# Fitting a helical minibinder to a tetratricopeptide repeat surface

A surface that mixes exposed hydrophobic side chains with charges of both signs poses a chemical problem: a binder has to cover the greasy patches while compensating the polar groups it takes away from water. Here that surface belongs to a tetratricopeptide repeat group 5 domain-containing protein from Viridibacillus.

Target sequence, which may be one domain of the protein: MQRLEKVLKLRANNLLKDSNQLMMNIQHDFPEDAFVNYQTAWSFDVLGLENEAIPYYEKAIKLGLDNQDEPNAYLGLGSTFRTIGEYQKSEKVFQEGITKYPEFKALQVFYAMTLFNLKKHEDSIGQLLDVITTSTKDASIKDYERAIHFYKDKLHLVW

Starting minibinder, 74 residues: SAEAMRALDDAHNADIPQQLADFEAELEKLDATGILSDDEIDQIRLDYLLYLDRLQQVFSIQFKPALRAMRQQQ

Structure prediction before any mutation:
Amino acid sequence: MQRLEKVLKLRANNLLKDSNQLMMNIQHDFPEDAFVNYQTAWSFDVLGLENEAIPYYEKAIKLGLDNQDEPNAYLGLGSTFRTIGEYQKSEKVFQEGITKYPEFKALQVFYAMTLFNLKKHEDSIGQLLDVITTSTKDASIKDYERAIHFYKDKLHLVW
Amino acid sequence: SAEAMRALDDAHNADIPQQLADFEAELEKLDATGILSDDEIDQIRLDYLLYLDRLQQVFSIQFKPALRAMRQQQ
Repeated sequence: MQRLEKVLKLRANNLLKDSNQLMMNIQHDFPEDAFVNYQTAWSFDVLGLENEAIPYYEKAIKLGLDNQDEPNAYLGLGSTFRTIGEYQKSEKVFQEGITKYPEFKALQVFYAMTLFNLKKHEDSIGQLLDVITTSTKDASIKDYERAIHFYKDKLHLVW
Repeated sequence: SAEAMRALDDAHNADIPQQLADFEAELEKLDATGILSDDEIDQIRLDYLLYLDRLQQVFSIQFKPALRAMRQQQ
């Protein structure tokens, strides 16, 4: 616990290499703790070491994170895969995260970006239209919610 | 551009240490009252540090491809 506070202070003060080294020492001592693996993944990710972060993200998710952290682990892993051009792996991660956390709409938004990278443009727009209608408080959009839901997967059709 | 992304990254990275410094000053005042135990003070610090860490994660996630491009141009 005291070492975790030091990791977080080092990270907040932009001492990212020192923070990562200390976080790895903690991970060595607690290799089966989901939160420790998640924090280790993040310590690599913030250094721009995406390939090194990936196995720790995957282990944290496999071990099972608390509901307050796990959506962010899916978002981190999916975005990390997207950043390094692993779009198919990114797609799978976002799909899994969305299935488990459908109310965490950020996953759906970043998923749509990955779908764009995969050239699945109709699917990408459909996801964003779904997010808009399920998240908006704007009355003018809500008035057309039924039509938006009807057309979101039919954009390729000429009527 | 890479230069614009570096400036944004530098500004963000300067902001987080300032928020921590301001928080530590307020926490010291609270601790000096003697109202809270050492464990309660430690928990407040941990909660705030995790909050600051969330802000860093949000920044990183939303600008991740741009930050990677900036680093690769070193």

The binder meets the target mainly through its helix 2, with some help from helix 1. All structures and binding outcomes here come from computation, and none has been measured. Each round makes changes to the parent sequence, meaning the best design so far.

## Round 1: R54E+S60M

Problem: On binder helix 2, Arg54 forms a salt bridge with target Asp69 and a hydrogen bond with target Asn72, while Ser60 rests against target Trp42. Say we engineer in R54E+S60M. Is the prediction a gain, a loss, or no real change in binding?

Solution: No real change, so the parent sequence stays. Glu54 has no stable partner, while Met60 reaches target Trp42, Asp45 and Val46. Wider packing may offset the lost salt bridge, but neither change is tested alone.

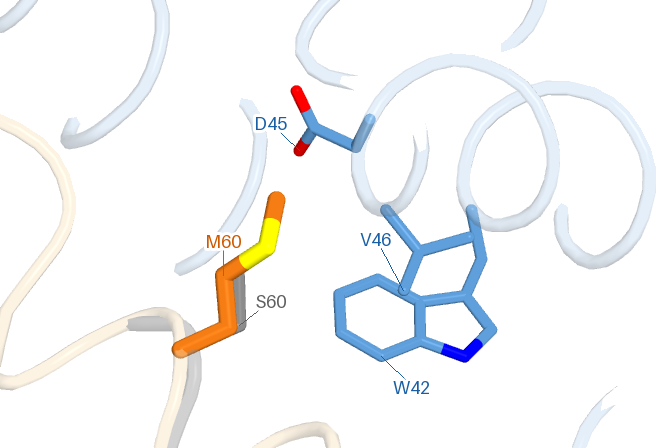
S60M beside target Trp42, Asp45 and Val46, with the old side chain gray, the new one orange and target residues blue. Only one of the repeated predictions is pictured each time, with dashes for its possible hydrogen bonds; the discussion ignores those that don't recur across predictions.

## Round 2: H12F

Problem: Binder His12, on helix 1, makes no lasting contact with the target. State how H12F alters the predicted interaction.

Solution: The interaction is enhanced, and H12F joins the parent sequence. Phe12 makes no lasting contact either, so the contacts do not explain the gain.

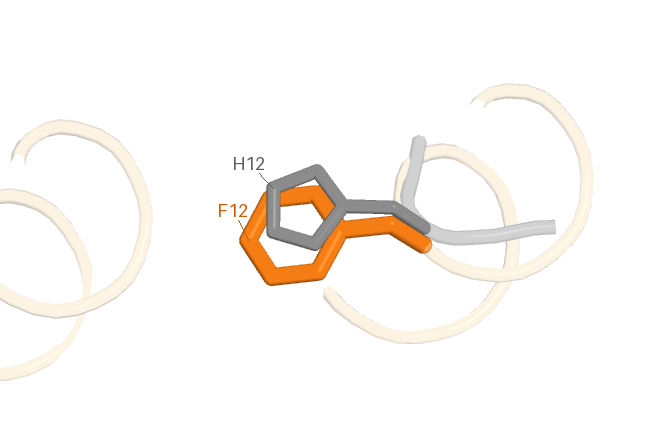
H12F, with no target residue near enough to draw.

## Round 3: L49K+I61M

Problem: On binder helix 2, Leu49 lies against target Glu5, Leu8 and Lys9, and Ile61 against target Leu75 and Phe110. If we introduce L49K+I61M, should we expect the binder to improve?

Solution: No, expect a steep decline, and both changes are dropped. The binder can no longer be placed reliably on the target. A positive charge beside target Leu8 and Lys9 is a plausible cause, though Met61 may contribute.

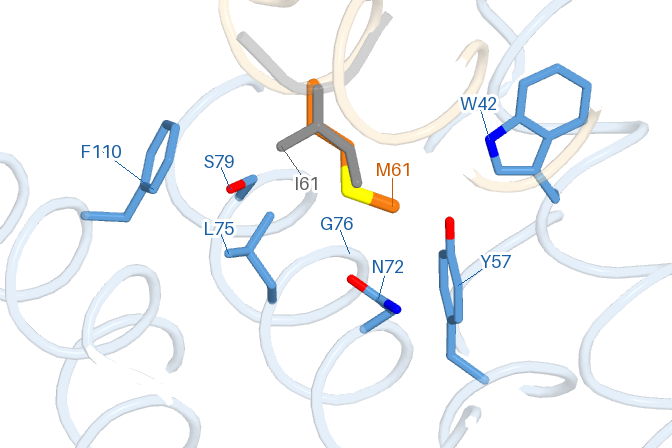
I61M among target Trp42, Tyr57, Asn72, Leu75, Gly76, Ser79 and Phe110.

## Round 4: N13L

Problem: Binder Asn13, on helix 1, touches Asn14 in a target loop. Say we make N13L. Gain, loss, or no real change in modelled binding?

Solution: Loss, so Asn13 stays. Leu13 still touches target Asn14, and binder Arg71 gains contacts with target Gly48 and Glu50. These contacts do not account for the decline, although leucine may be a poor match for a polar neighbor.

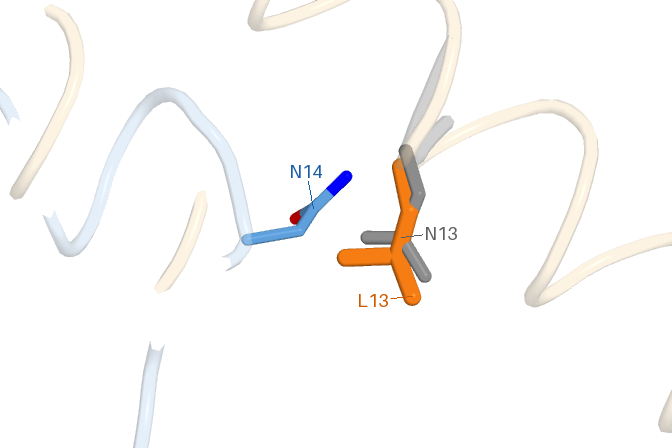
N13L beside target Asn14.

## Round 5: S60H

Problem: The small binder residue Ser60 touches only Trp42 on the target. State how S60H alters the computed interaction.

Solution: The interaction is enhanced, and S60H is carried forward. His60 lies against target Trp42, Asp45 and Val46 and hydrogen-bonds to the backbone of Asp45. Binder Asp53 also gains a hydrogen bond to target Gln39, and binder Arg71 a salt bridge to target Glu50. Histidine probably suits this spot because its ring offers both a packing surface and a polar nitrogen.

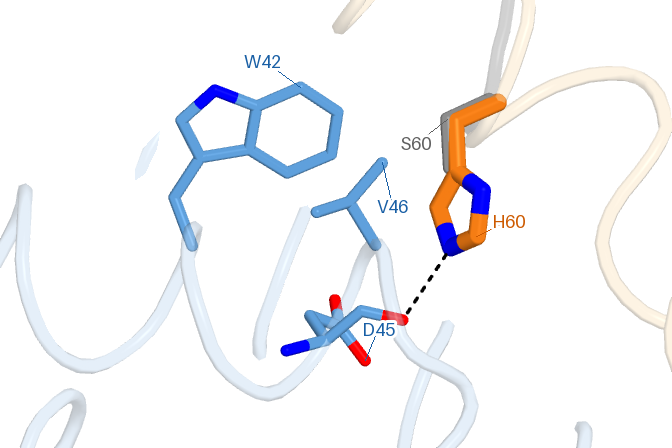
S60H beside target Trp42, Asp45 and Val46.

## Round 6: D53K

Problem: Binder Asp53, on helix 2, forms a salt bridge with target Arg11, touches target Leu8, and hydrogen-bonds to target Gln39 and Trp42. If we introduce D53K, should we expect improvement?

Solution: No, expect a large decline, and Asp53 stays. No trustworthy bound arrangement emerges. Lysine likely repels target Arg11, and it cannot accept hydrogen bonds as a carboxylate does.

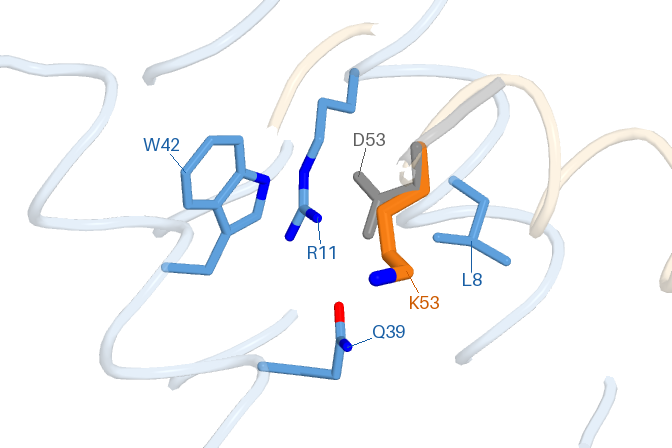
D53K among target Leu8, Arg11, Gln39 and Trp42.

## Round 7: I16F

Problem: Binder Ile16, on helix 1, sits against target Ala12. Say we engineer in I16F. Gain, loss, or no real change in predicted binding?

Solution: Loss, and the parent sequence keeps Ile16. Although larger, Phe16 only grazes target Ala12. A flat, rigid ring may fit this small contact less well than a branched chain.

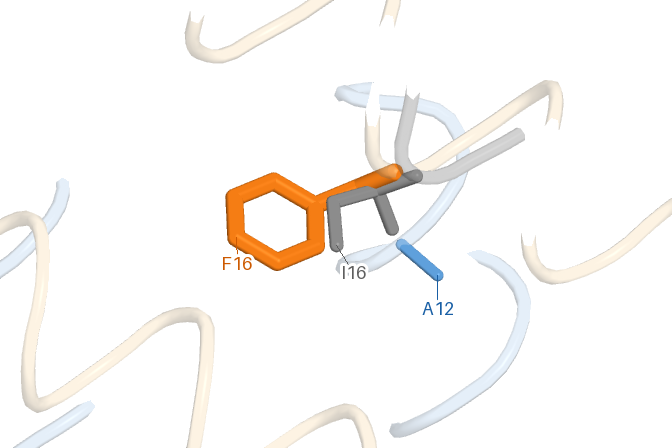
I16F beside target Ala12.

## Round 8: I61Y

Problem: Binder Ile61 makes hydrophobic contact with target Leu75 and Phe110. State how I61Y alters the modelled interaction.

Solution: It leaves the interaction essentially unaltered and is not kept. Tyr61 retains target Leu75, trades target Phe110 for Trp42 and Gly76, and hydrogen-bonds to target Tyr57. The new contacts seem roughly to balance what is given up.

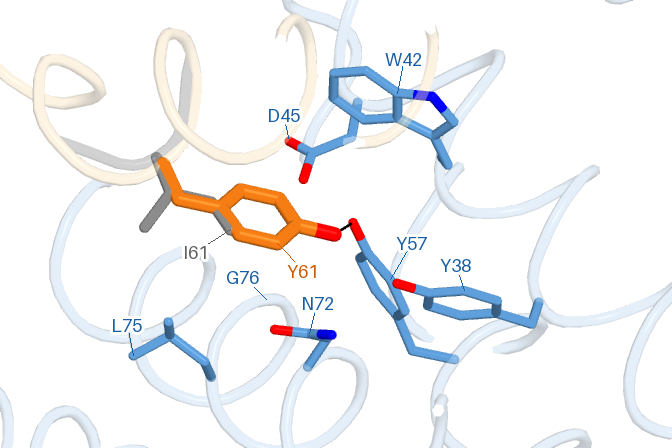
I61Y among target residues including Trp42, Tyr57, Leu75 and Gly76.

## Round 9: D9Q+P17A

Problem: On binder helix 1, Asp9 has no stable target partner, and Pro17 only brushes target Ala12 and Asn13. If we introduce D9Q+P17A, should we expect the binder to improve?

Solution: Yes, improvement is expected, and both changes enter the parent sequence. Gln9 and Ala17 engage the target no more than their predecessors. Elsewhere, binder Lys64 gains a hydrogen bond to target Thr80 but leaves Thr83, binder Arg71 meets target Gly48, and binder Asn13 leaves target Asn14. Replacing proline may steady helix 1 by restoring a backbone hydrogen bond donor, but the credit cannot be assigned to either change.

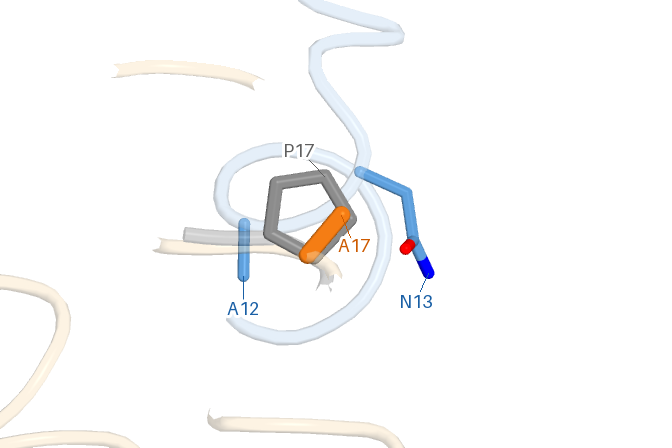
P17A beside target Ala12 and Asn13.

## Round 10: L55E

Problem: Binder Leu55 lies on helix 2 without a persistent target contact. Say we make L55E. Gain, loss, or no real change in computed binding?

Solution: No real change, so Leu55 stays. Glu55 also finds no partner on the target, which probably explains why the added charge matters so little.

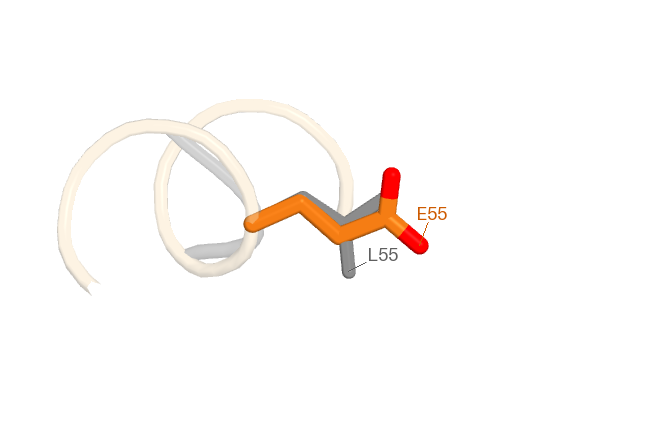
L55E, with no target residue within drawing range.

## Round 11: K64P

Problem: Binder Lys64, on helix 2, forms a salt bridge with target Asp45 and lies along target Ser79 and Thr80, hydrogen-bonding to the latter. State how K64P alters the predicted interaction.

Solution: The interaction is diminished, and Lys64 stays. Pro64 holds none of those contacts. Their loss is a likely cause, and proline may also distort the helix.

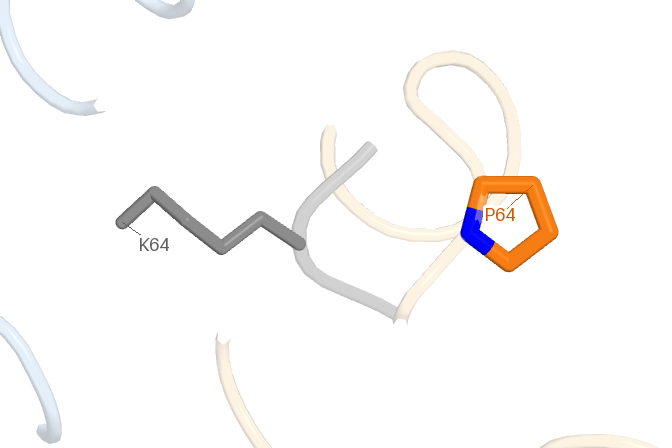
K64P, with the old binder laid onto the new pose and no target residue near enough to draw.

## Round 12: Q43R

Problem: Binder Gln43, early in helix 2, has no lasting contact with the target. If we introduce Q43R, should we expect improvement?

Solution: No, expect no meaningful change, and the parent sequence stands. Arg43 does not engage the target either, so its length and charge apparently add little.

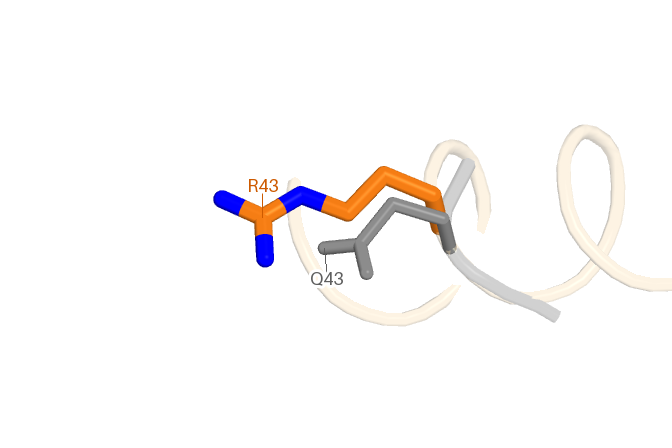
Q43R, with no target residue close enough to show.

## Round 13: D53S

Problem: Binder Asp53 pairs its charge with target Arg11 and also contacts target Leu8, Gln39 and Trp42. Say we engineer in D53S. Gain, loss, or no real change in predicted binding?

Solution: Loss, so Asp53 remains. Ser53 hydrogen-bonds to target Arg11 and Trp42, but the salt bridge, the packing and the bond to target Gln39 disappear. Neutral serine does worse than aspartate and positive lysine far worse, which suggests that negative charge matters here.

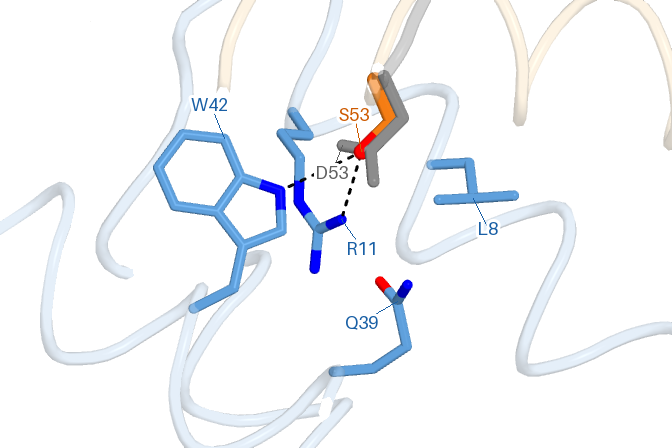
D53S among target Leu8, Arg11, Gln39 and Trp42.

## Round 14: I16A+H60F

Problem: Binder Ile16 rests on target Ala12. Binder His60 covers target Trp42, Asp45 and Val46 and bonds to the Asp45 backbone. State how I16A+H60F alters the modelled interaction.

Solution: The interaction is greatly diminished, and neither change is kept. Ala16 scarcely reaches target Ala12. Phe60 covers the same residues as histidine but lacks its hydrogen bond, and binder Asp53 loses its bond to target Gln39. Reduced packing and lost polar contacts may both contribute, and this round cannot separate them.

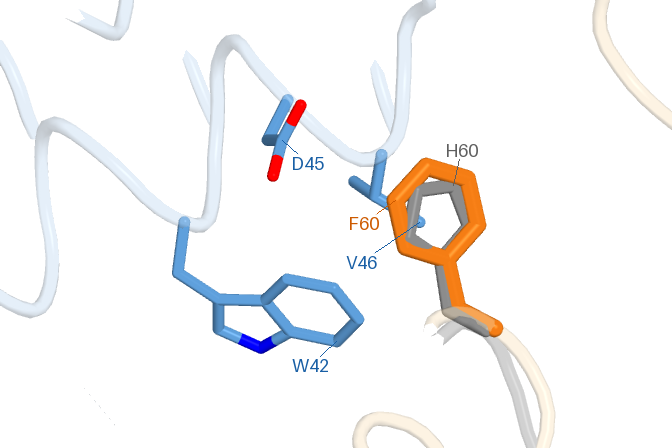
H60F beside target Trp42, Asp45 and Val46.

## Round 15: A2D

Problem: Binder Ala2, at the start of helix 1, has no stable target contact. If we introduce A2D, should we expect the binder to improve?

Solution: No, expect no meaningful change, and Ala2 stays. Asp2 likewise has no partner, presumably because this end of the helix lies outside the interface.

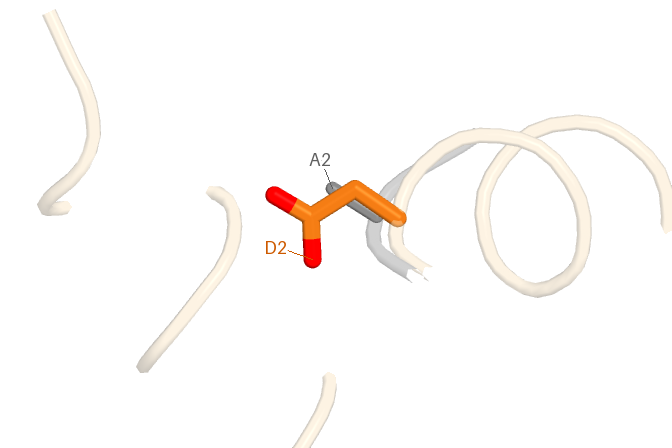
A2D, with no target residue near enough to appear.

## Round 16: R45Q

Problem: Binder Arg45, on helix 2, sits near another positive charge, target Lys9. Say we make R45Q. Gain, loss, or no real change in computed binding?

Solution: No real change, so Arg45 stays. Gln45 hydrogen-bonds to target Glu5, and binder Asp42 no longer sits close to that same negative charge. The contacts look more favorable, but water may screen these charges enough that relieving them gains little.

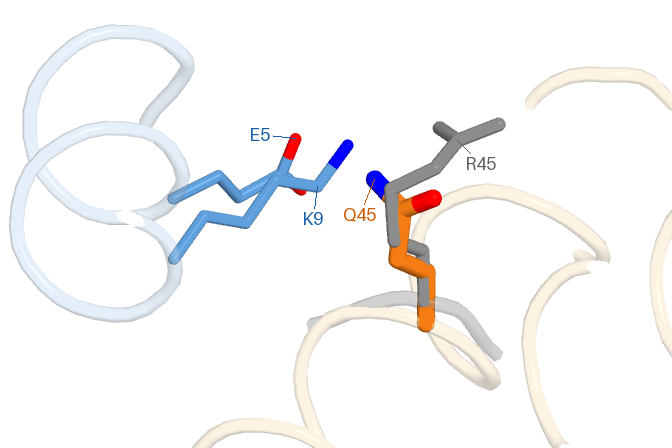
R45Q beside target Glu5 and Lys9.

## The resulting design

The best design overall comes from round 9. It carries D9Q+H12F+P17A+S60H and is predicted to be far better than the start, with a confidently modelled interface.

Final sequence: SAEAMRALQDAFNADIAQQLADFEAELEKLDATGILSDDEIDQIRLDYLLYLDRLQQVFHIQFKPALRAMRQQQ

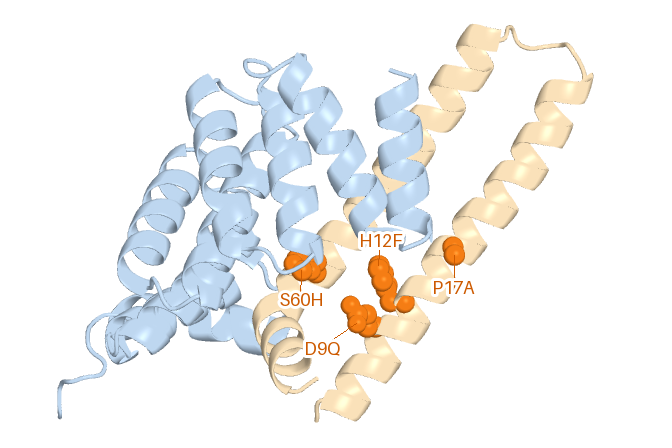
The whole final complex, with the target pale blue, the binder pale orange and the side chains that differ from the start as orange spheres.

## What this target wants from a binder

The predictions favor an interface carried by binder helix 2. They prefer aspartate at position 53, facing target Arg11, Gln39 and Trp42. At 60 they favor histidine, which both packs and hydrogen-bonds, and at 64 they prefer lysine, reaching target Asp45 and Thr80, to proline.

Binder Leu49 and Ile61 supply hydrophobic packing, with tyrosine tolerated at 61. Binder Arg68 and Arg71 pair with target Glu50 in the model, though no round tests them.

On binder helix 1, the predictions favor isoleucine over phenylalanine at 16 and asparagine over leucine at 13. They also favor Phe12 and the pair of Gln9 and Ala17, although these make little or no target contact.

They argue against removing or reversing the charge at binder position 53, placing proline at 64, and making either L49K+I61M or I16A+H60F. The charges tried at binder positions 2, 43 and 55, which lack target partners, bring no predicted benefit.